# Shaping a minibinder for a SUKH-4 family immunity protein

The target, a SUKH-4 family immunity protein from Cryptosporangium, presents a site where nonpolar patches lie among many acidic side chains. A binder has to cover the patches while leaving the carboxylates paired or exposed to water. The starting design, a helical minibinder of 72 residues, meets this surface with its second and third helices.

Target sequence: MPLTDTDIAAALADVLDGDLTLPYPGDWGIGPDGNGRTRVAVDPGLSSIVVDRADGTVLLVGPDGEESVINSSPDTLAEFAGRYSAALGAAAVPDEQDEADEYWESLGEELLERFRGIDPVAVEDAESFWSVAVEELGYGMHAPG

Starting binder: SLIKELKEILKEIKVLPEFVEKRFERKAYDFITELKNASGKKKEKVEKKAEKFLEFAKKWVERHKKKKKKKQ

The two are predicted to dock like this:
């Protein structure tokens, strides 16, 4: 059964609300994409995020049309986004630099392990969207600043 | 200098997938701006973060080049 835009919007409600701290710098919002897909985010001139309505796969589409998997479903995207944002919001980073480095490294490892357990396709490629995001976090370089 | 290294990394990251390249590009420009404007203890903290970013970006470039060669 194909997903509808309403199904996708419901699954991504927290993401679309705009209050989460996410590793994607673009604007979130439901829009048309064609080809049986729903666009859920866009970084103008650079990339977009779409959902394949037939199977729920969440894809990152680059400026040259390159595609890569973000998540296996909108539900797992929403769960990753919530956990990523919550980890940043609860961070109690030590003042000493070496302790701060260890803190971020440990947090990144915890998130990666959790993400692998929830949606392994999202992190099995080290160059995937979520793999990059958690590695950046582990280096203390979380994307939206 | 760190600013020189940051400008050089902008060229090296061009080999990366576009979404990664653009994320790193934004970080590099931000570090360059902060290093030009910071002083004292704040500058020291920015320098340490910029050094970690350069290490991270270089690791990514090397890893990606190896991945491409093996797939050919």
């Amino acid at each position: 059964m194909p997903l509808t835009d309403t199904d996708i919007a419901a699954a991504l409600a927290d993401v679309l609300d705009g209050d989460l701290t996410l590793p994607y710098p673009g604007d979130w919002g439901i829009g048309p994409d064609g080809n049986g897909r729903t666009r859920v985010a866009v970084d103008p001139g650079l990339s977009s995020i779409v959902v394949d309505r037939a199977d729920g796969t969440v894809l990152l589409v680059g400026p040259d049309g390159e595609e890569s998997v973000i998540n296996s479903s909108p539900d797992t995207l929403a769960e990753f986004a919530g956990r990523y944002s919550a980890a940043l919001g609860a961070a109690a980073v030590p003042d000493e630099q070496d302790e701060a480095d260890e803190y971020w490294e440990s947090l990144g490892e915890e998130l990666l392990e959790r993400f692998r357990g929830i949606d392994p396709v999202a992190v099995e490629d080290a160059e995937s969207f979520w793999s990059v995001a958690v590695e950046e976090l582990g280096y203390g370089m979380h994307a939206p600043g | 200098s760190l600013i020189k290294e940051l400008k050089e990394i902008l060229k090296e990251i061009k080999v990366l997938p576009e979404f990664v390249e653009k994320r790193f590009e934004r970080k590099a420009y931000d570090f360059i701006t902060e290093l030009k404007n910071a002083s004292g203890k704040k500058k020291e903290k920015v320098e340490k973060k910029a050094e970690k970013f350069l290490e991270f970006a270089k690791k990514w470039v090397e890893r990606h080049k190896k991945k491409k060669k093996k797939k050919q």

All structures and effects here come from a prediction model, and real binding may differ.

## The acidic helix and its neighboring loops

The first mutant changes R to K at position 23 and F to I at position 56. Binder R23 hydrogen-bonds to the backbone of target P23 and pairs with E136, while binder F56 rests on target E135, E136, Y139 and M141. Set against the starting design, this is a weaker predicted binder. It has no reliable modelled pose, so contacts cannot explain the loss, and neither mutation is kept.

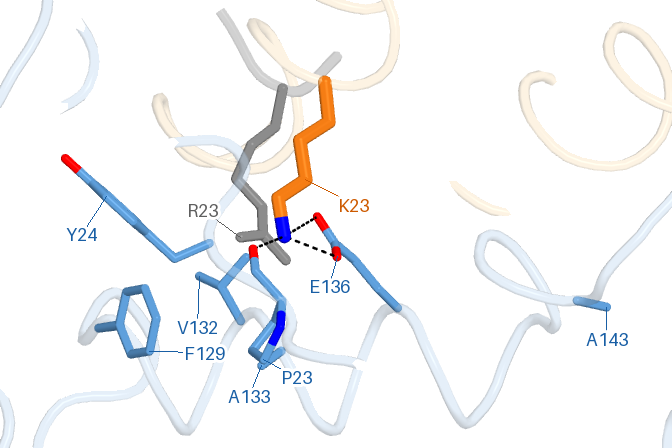
R to K at position 23 near target P23 and E136, with the old side chain gray, the new one orange and target residues blue. These views use one predicted model apiece and draw its polar contacts as dashes; the text follows the consensus of the predictions, so the two can differ.

Next come K to R at position 52, which lies against target Y139, and K to N at position 67, which pairs with target D125 and E127. The predicted effect on binding is neutral. Binder R52 adds a salt bridge to target D101, while N67 loses steady contact. Gain and loss may cancel, and the starting design stays.

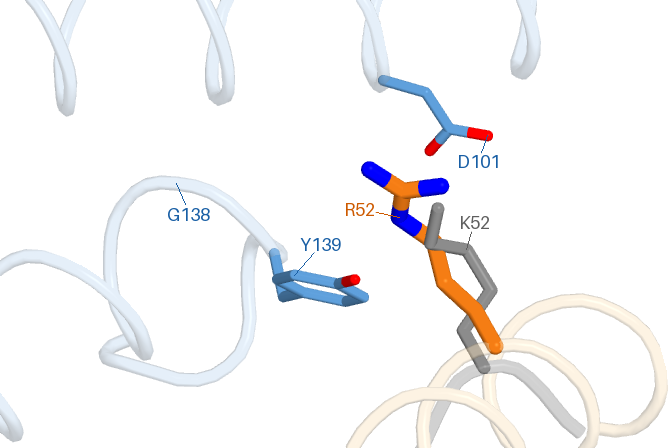
K to R at position 52, with target D101 and Y139.

E to L at position 18, beside target P63, accompanies R to Q at position 23, the partner of target E136. The result is expected to grip about as firmly as the starting design, which is retained. Binder L18 still meets target P63, and Q23 settles on target P25. The pose shifts and binder K27 pairs with target E136, perhaps standing in for the arginine.

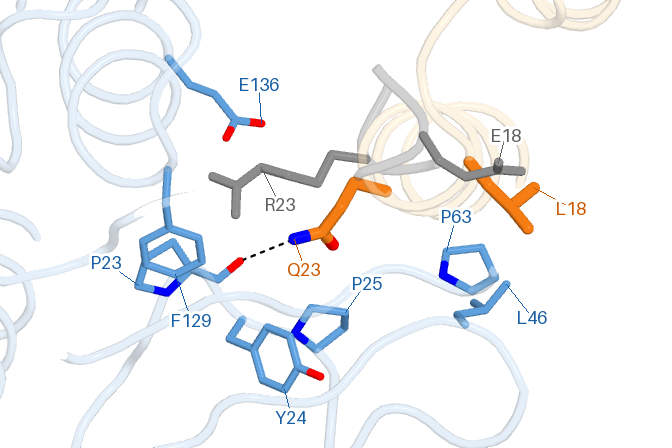
R to Q at position 23 and E to L at position 18, with target P25, P63 and E136.

The next mutant has K to H at position 48, which grazes target Q97, and W to R at position 60, which covers target E127 and V132 and hydrogen-bonds to E135. Together they improve predicted binding and are carried forward. Binder H48 fits against target Q97 and hydrogen-bonds to D101. Binder R60 keeps target V132, bonds to the A126 backbone and pairs with E135. Both plausibly suit the acidic surroundings, but their shares are unknown.

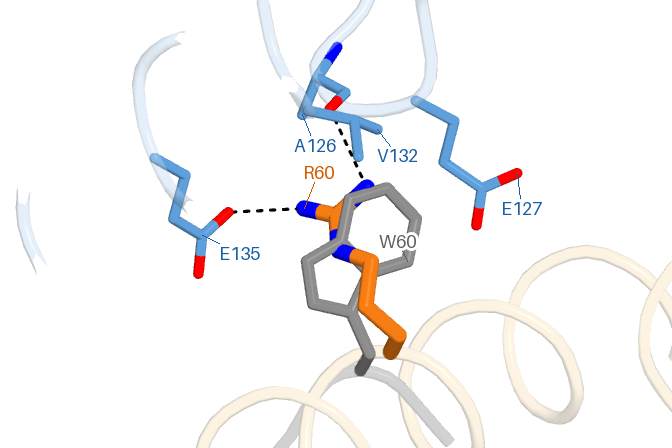
W to R at position 60, with target A126, E127, V132 and E135.

## Nonpolar patches and their borders

F to W at position 19 comes with F to L at position 56. Binder F19 now touches target Y24, P25, S47 and L60, and F56 lies along the target's acidic helix. Computed affinity improves, making this the best design so far. Binder W19 spans target L60, F129 and V132, a patch that likely suits its broad ring. Binder L56 retains target E135, E136 and Y139, while F31 picks up M141.

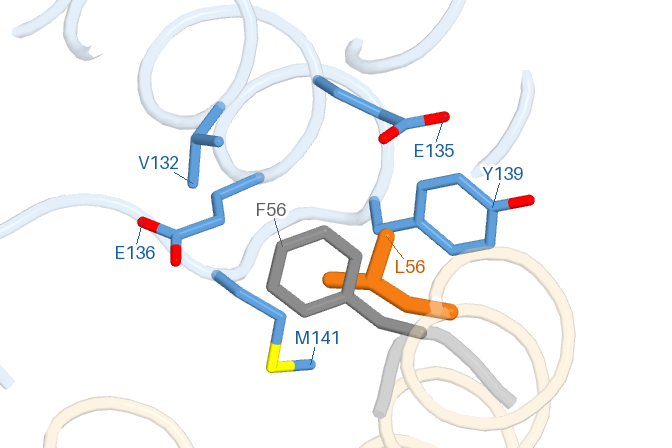
F to L at position 56, with target E135, E136, Y139 and M141.

Another mutant combines E to L at position 18, K to R at position 22 and E to D at position 55. The old residues touch target P63, L46 and, faintly, Y139, respectively. It is a predicted equal of the best design so far and is not adopted. Binder L18 adds target L46, but little else changes, suggesting tolerant positions.

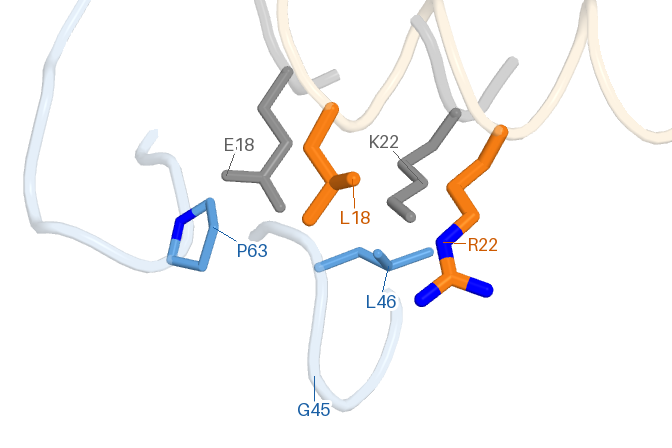
E to L at position 18 and K to R at position 22, with target L46 and P63.

F to V at position 53, E to W at position 55 and K to H at position 59 follow. Binder F53 sits on target M141, E55 brushes Y139, and K59 pairs with E135. The predicted effect is unfavorable, and the mutant is dropped. Binder V53 still reaches target M141, W55 finds no stable partner, and H59 hardly meets E135. Replacing lysine with a shorter, mostly neutral residue may be part of the cost.

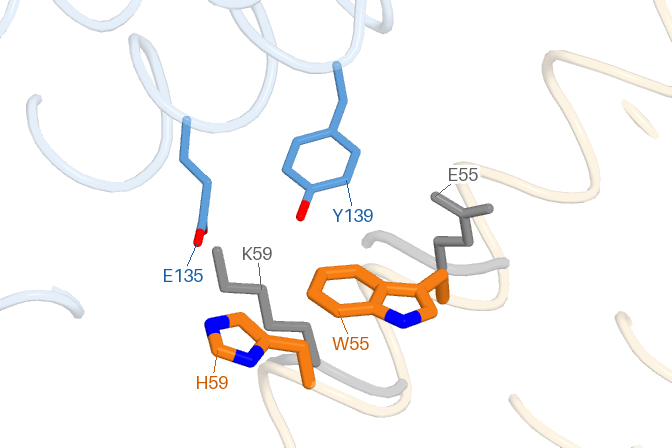
K to H at position 59 and E to W at position 55, with target E135 and Y139.

E to D at position 18, on target P63, is paired with K to I at position 52, on target D101 and Y139. This yields a looser predicted grip, and neither is kept. Binder D18 sits near the like charge of target D64, and I52 keeps only target Y139. Repulsion or a poorer fit of the branched isoleucine could be responsible.

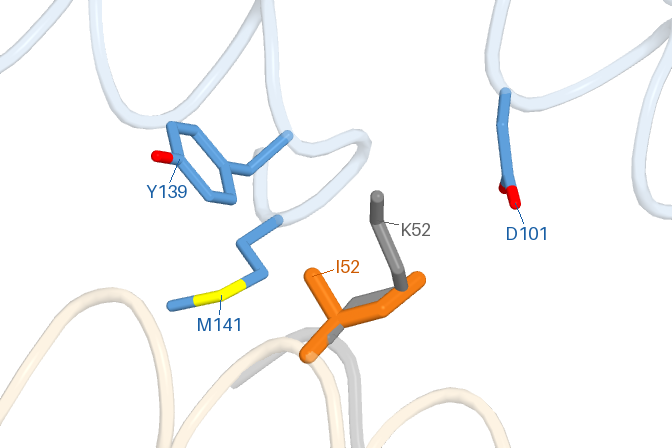
K to I at position 52, with target D101 and Y139.

Next are V to I at position 20, which just reaches target V132, and D to S at position 30, which has no lasting contact. Introduced together, they greatly improve predicted binding and are carried forward. Binder I20 lies against target E127 and V132, while S30 still makes no steady contact. The extra carbon may fill a gap, though removing a negative charge could also help against this acidic target.

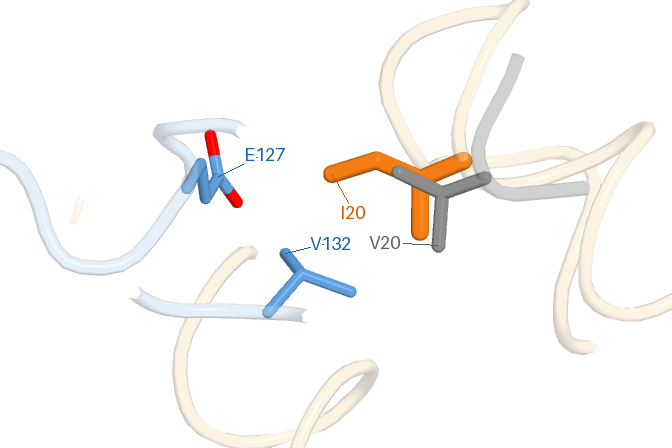
V to I at position 20, with target E127 and V132.

The following mutant changes R to K at position 26, F to W at position 31 and H to Y at position 64. Binder R26 pairs with target D43, F31 covers M141, and H64 hydrogen-bonds to E127. Computed affinity declines sharply, so all are discarded. Binder K26 disengages, W31 only skims target P144, and Y64 only skims target E127. Binder I20 also leaves target E127. These conservative substitutions apparently miss the reach and shape that the contacts need.

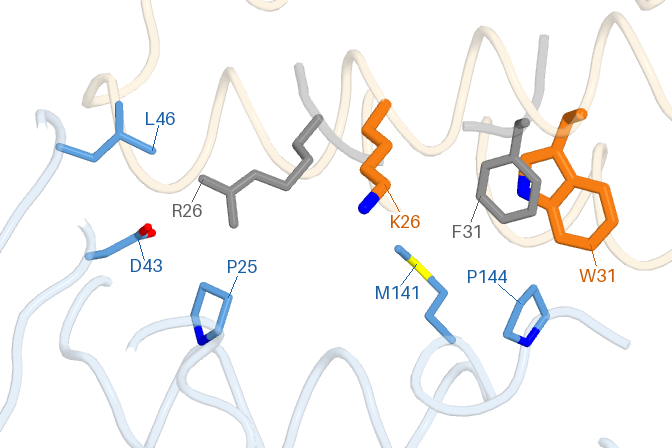
R to K at position 26 and F to W at position 31, with target D43, M141 and P144.

W to I at position 19 comes with H to N at position 48. Binder W19 covers target L60, S128, F129 and V132, and H48 engages target Q97 and D101. Against the best design so far, this is a weaker predicted binder and is set aside. Binder I19 reaches only target L60 and G62, and N48 bonds to Q97 without D101. Both smaller side chains probably cover too little.

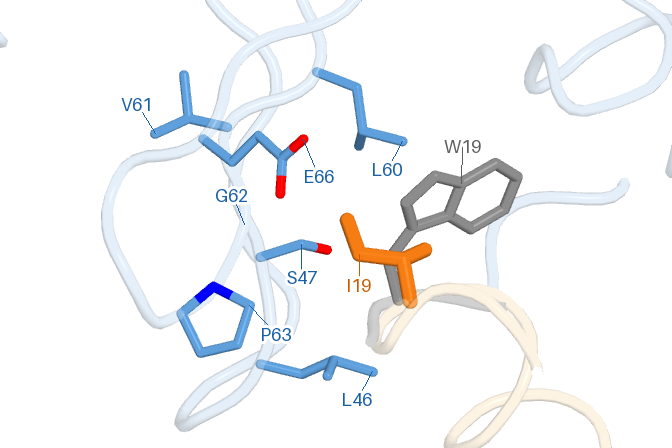
W to I at position 19, with target L60 and G62.

E to D at position 18, W to R at position 19 and K to L at position 67 alter the binder's contacts with target P63, the L60 patch and the D125/E127 loop, respectively. The predicted effect is strongly unfavorable, and none is retained. Binder D18 scarcely meets target P63, R19 holds only target L60 and F129, and L67 touches E127 without a salt bridge. Binder I20 loses its contacts too. A charge on the nonpolar patch is a plausible cause.

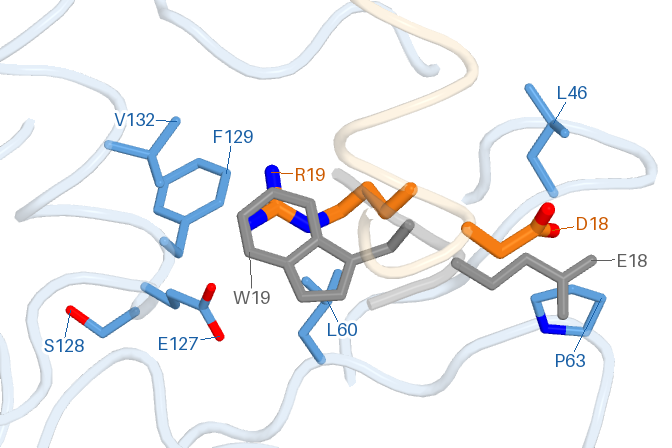
W to R at position 19 and E to D at position 18, with target L60, P63 and F129.

## From the acidic helix to the target's tail

R to S at position 23 and K to I at position 59 replace the partners of target E136 and E135, respectively. The mutant is expected to grip less firmly than the best design so far, which stands. Binder S23 makes no steady contact, and I59 merely brushes target Y139. Binder K27 again pairs with target E136, but that seems insufficient with both cations gone.

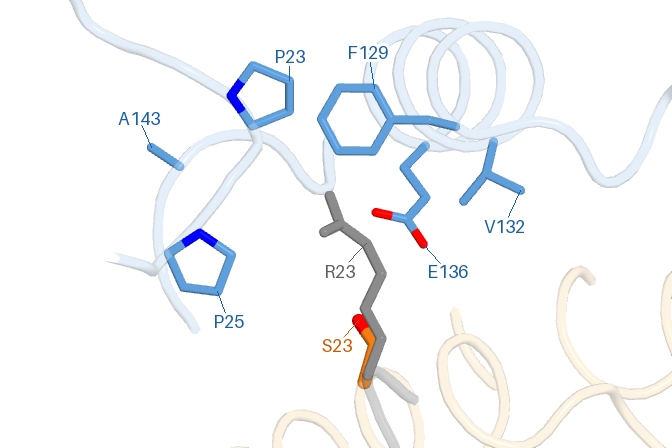
R to S at position 23, with target P23 and E136.

K to M at positions 27 and 52 joins E to K at position 55. Binder K27 bonds to the backbone of target G145, K52 touches D101 and Y139, and E55 grazes Y139. These mutations improve predicted binding and are carried forward. Binder M27 rests on target M141, M52 and K55 both meet Y139, and K45 and K49 engage the target's tail. Flexible chains around Y139 and M141 may fit better, and losing an acid may help.

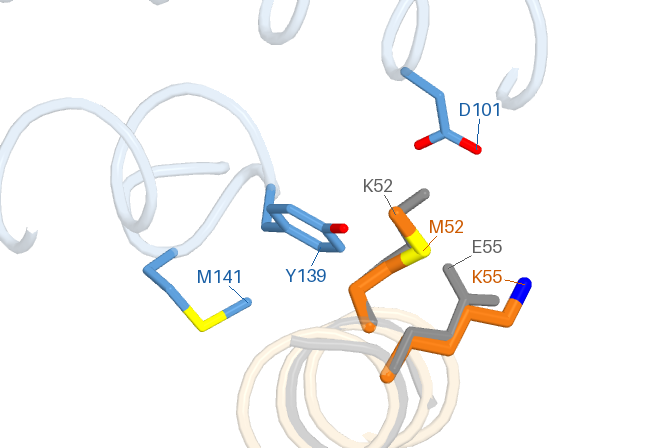
K to M at position 52 and E to K at position 55, with target D101, Y139 and M141.

## The P63 edge and the groove beside V132

Next are E to K at position 18, on target P63 and near D64, and K to R at position 22, on target L46. Computed affinity holds steady, and neither is adopted. The new residues keep the same packing partners. Even reversing the charge brings no evident gain, so repulsion between binder E18 and target D64 is probably minor.

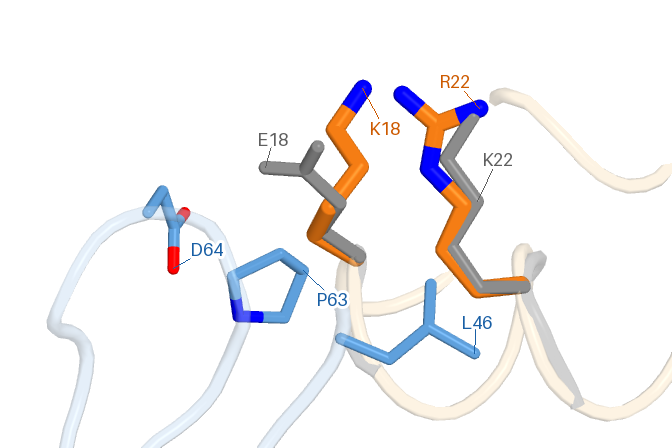
E to K at position 18 and K to R at position 22, with target L46, P63 and D64.

E to N at position 18, again on target P63, accompanies R to I at position 60, which engages target A126, V132 and E135. The mutant is a predicted match for the best design so far, which stays. Binder N18 keeps target P63, and I60 touches E135 without pairing. Binder F24 moves onto target V132 and R63 onto A126, possibly compensating.

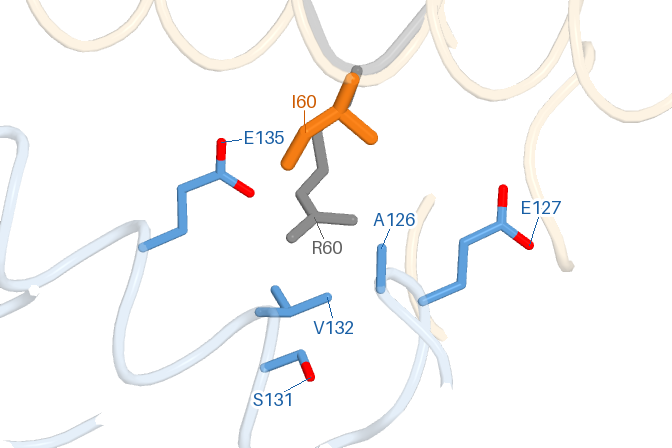
R to I at position 60, with target A126, V132 and E135.

E to V at position 18 and R to M at position 60 replace the same residues. The predicted effect is neutral, and neither is kept. Binder V18 meets target P63 and D64, and M60 covers V132. The arginine's salt bridge looks dispensable, perhaps because binder K59 and R63 also pair with target E135.

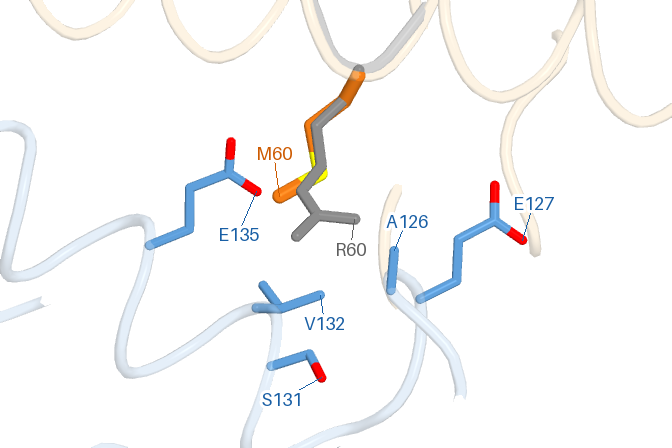
R to M at position 60, with target V132 and E135.

R to L at position 60, in the same groove, comes with K to L at position 71, which has no steady contact. The expected grip is just as firm, and the best design so far remains. Binder L60 hardly touches target E135, and L71 stays clear. This tolerance hints that H48 mattered more than R60 in their joint gain, although no mutant isolates it.

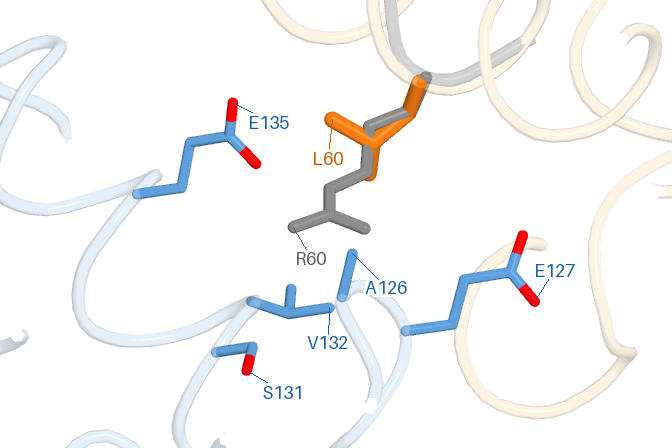
R to L at position 60, with target V132 and E135.

## What the site asks for

The best design overall is the mutant that introduces M27, M52 and K55. It also carries W19, I20, S30, H48, L56 and R60, and is predicted to bind far better than the start, with a confidently modelled interface.

Final binder: SLIKELKEILKEIKVLPEWIEKRFERMAYSFITELKNASGKKKEKVEHKAEMFLKLAKKRVERHKKKKKKKQ

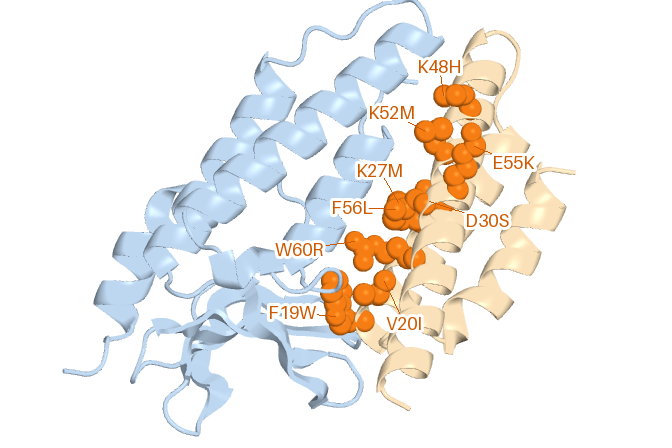
The final complex, with the target pale blue, the binder pale orange and side chains that differ from the start as orange spheres.

Since every mutant combines mutations, individual roles remain inferences. The predictions favor a broad aromatic at binder position 19 over target L60, F129 and V132, with isoleucine at binder position 20 beside target E127 and V132. Around target Y139 and M141, they favor binder M27, F31, M52, F53, K55 and L56.

At the polar border, they favor long cations at binder positions 23, 26 and 59, facing target E136, D43 and E135. They also favor histidines at binder positions 48 and 64, facing target Q97/D101 and E127.

Binder positions 22 and 60 tolerate the substitutions tried, as does 18, except that aspartate there appears only in weaker predicted binders. The predictions argue against a small or charged residue at binder position 19, against stripping the cations from 23 and 59 together, and against assuming that a similar side chain will preserve a contact.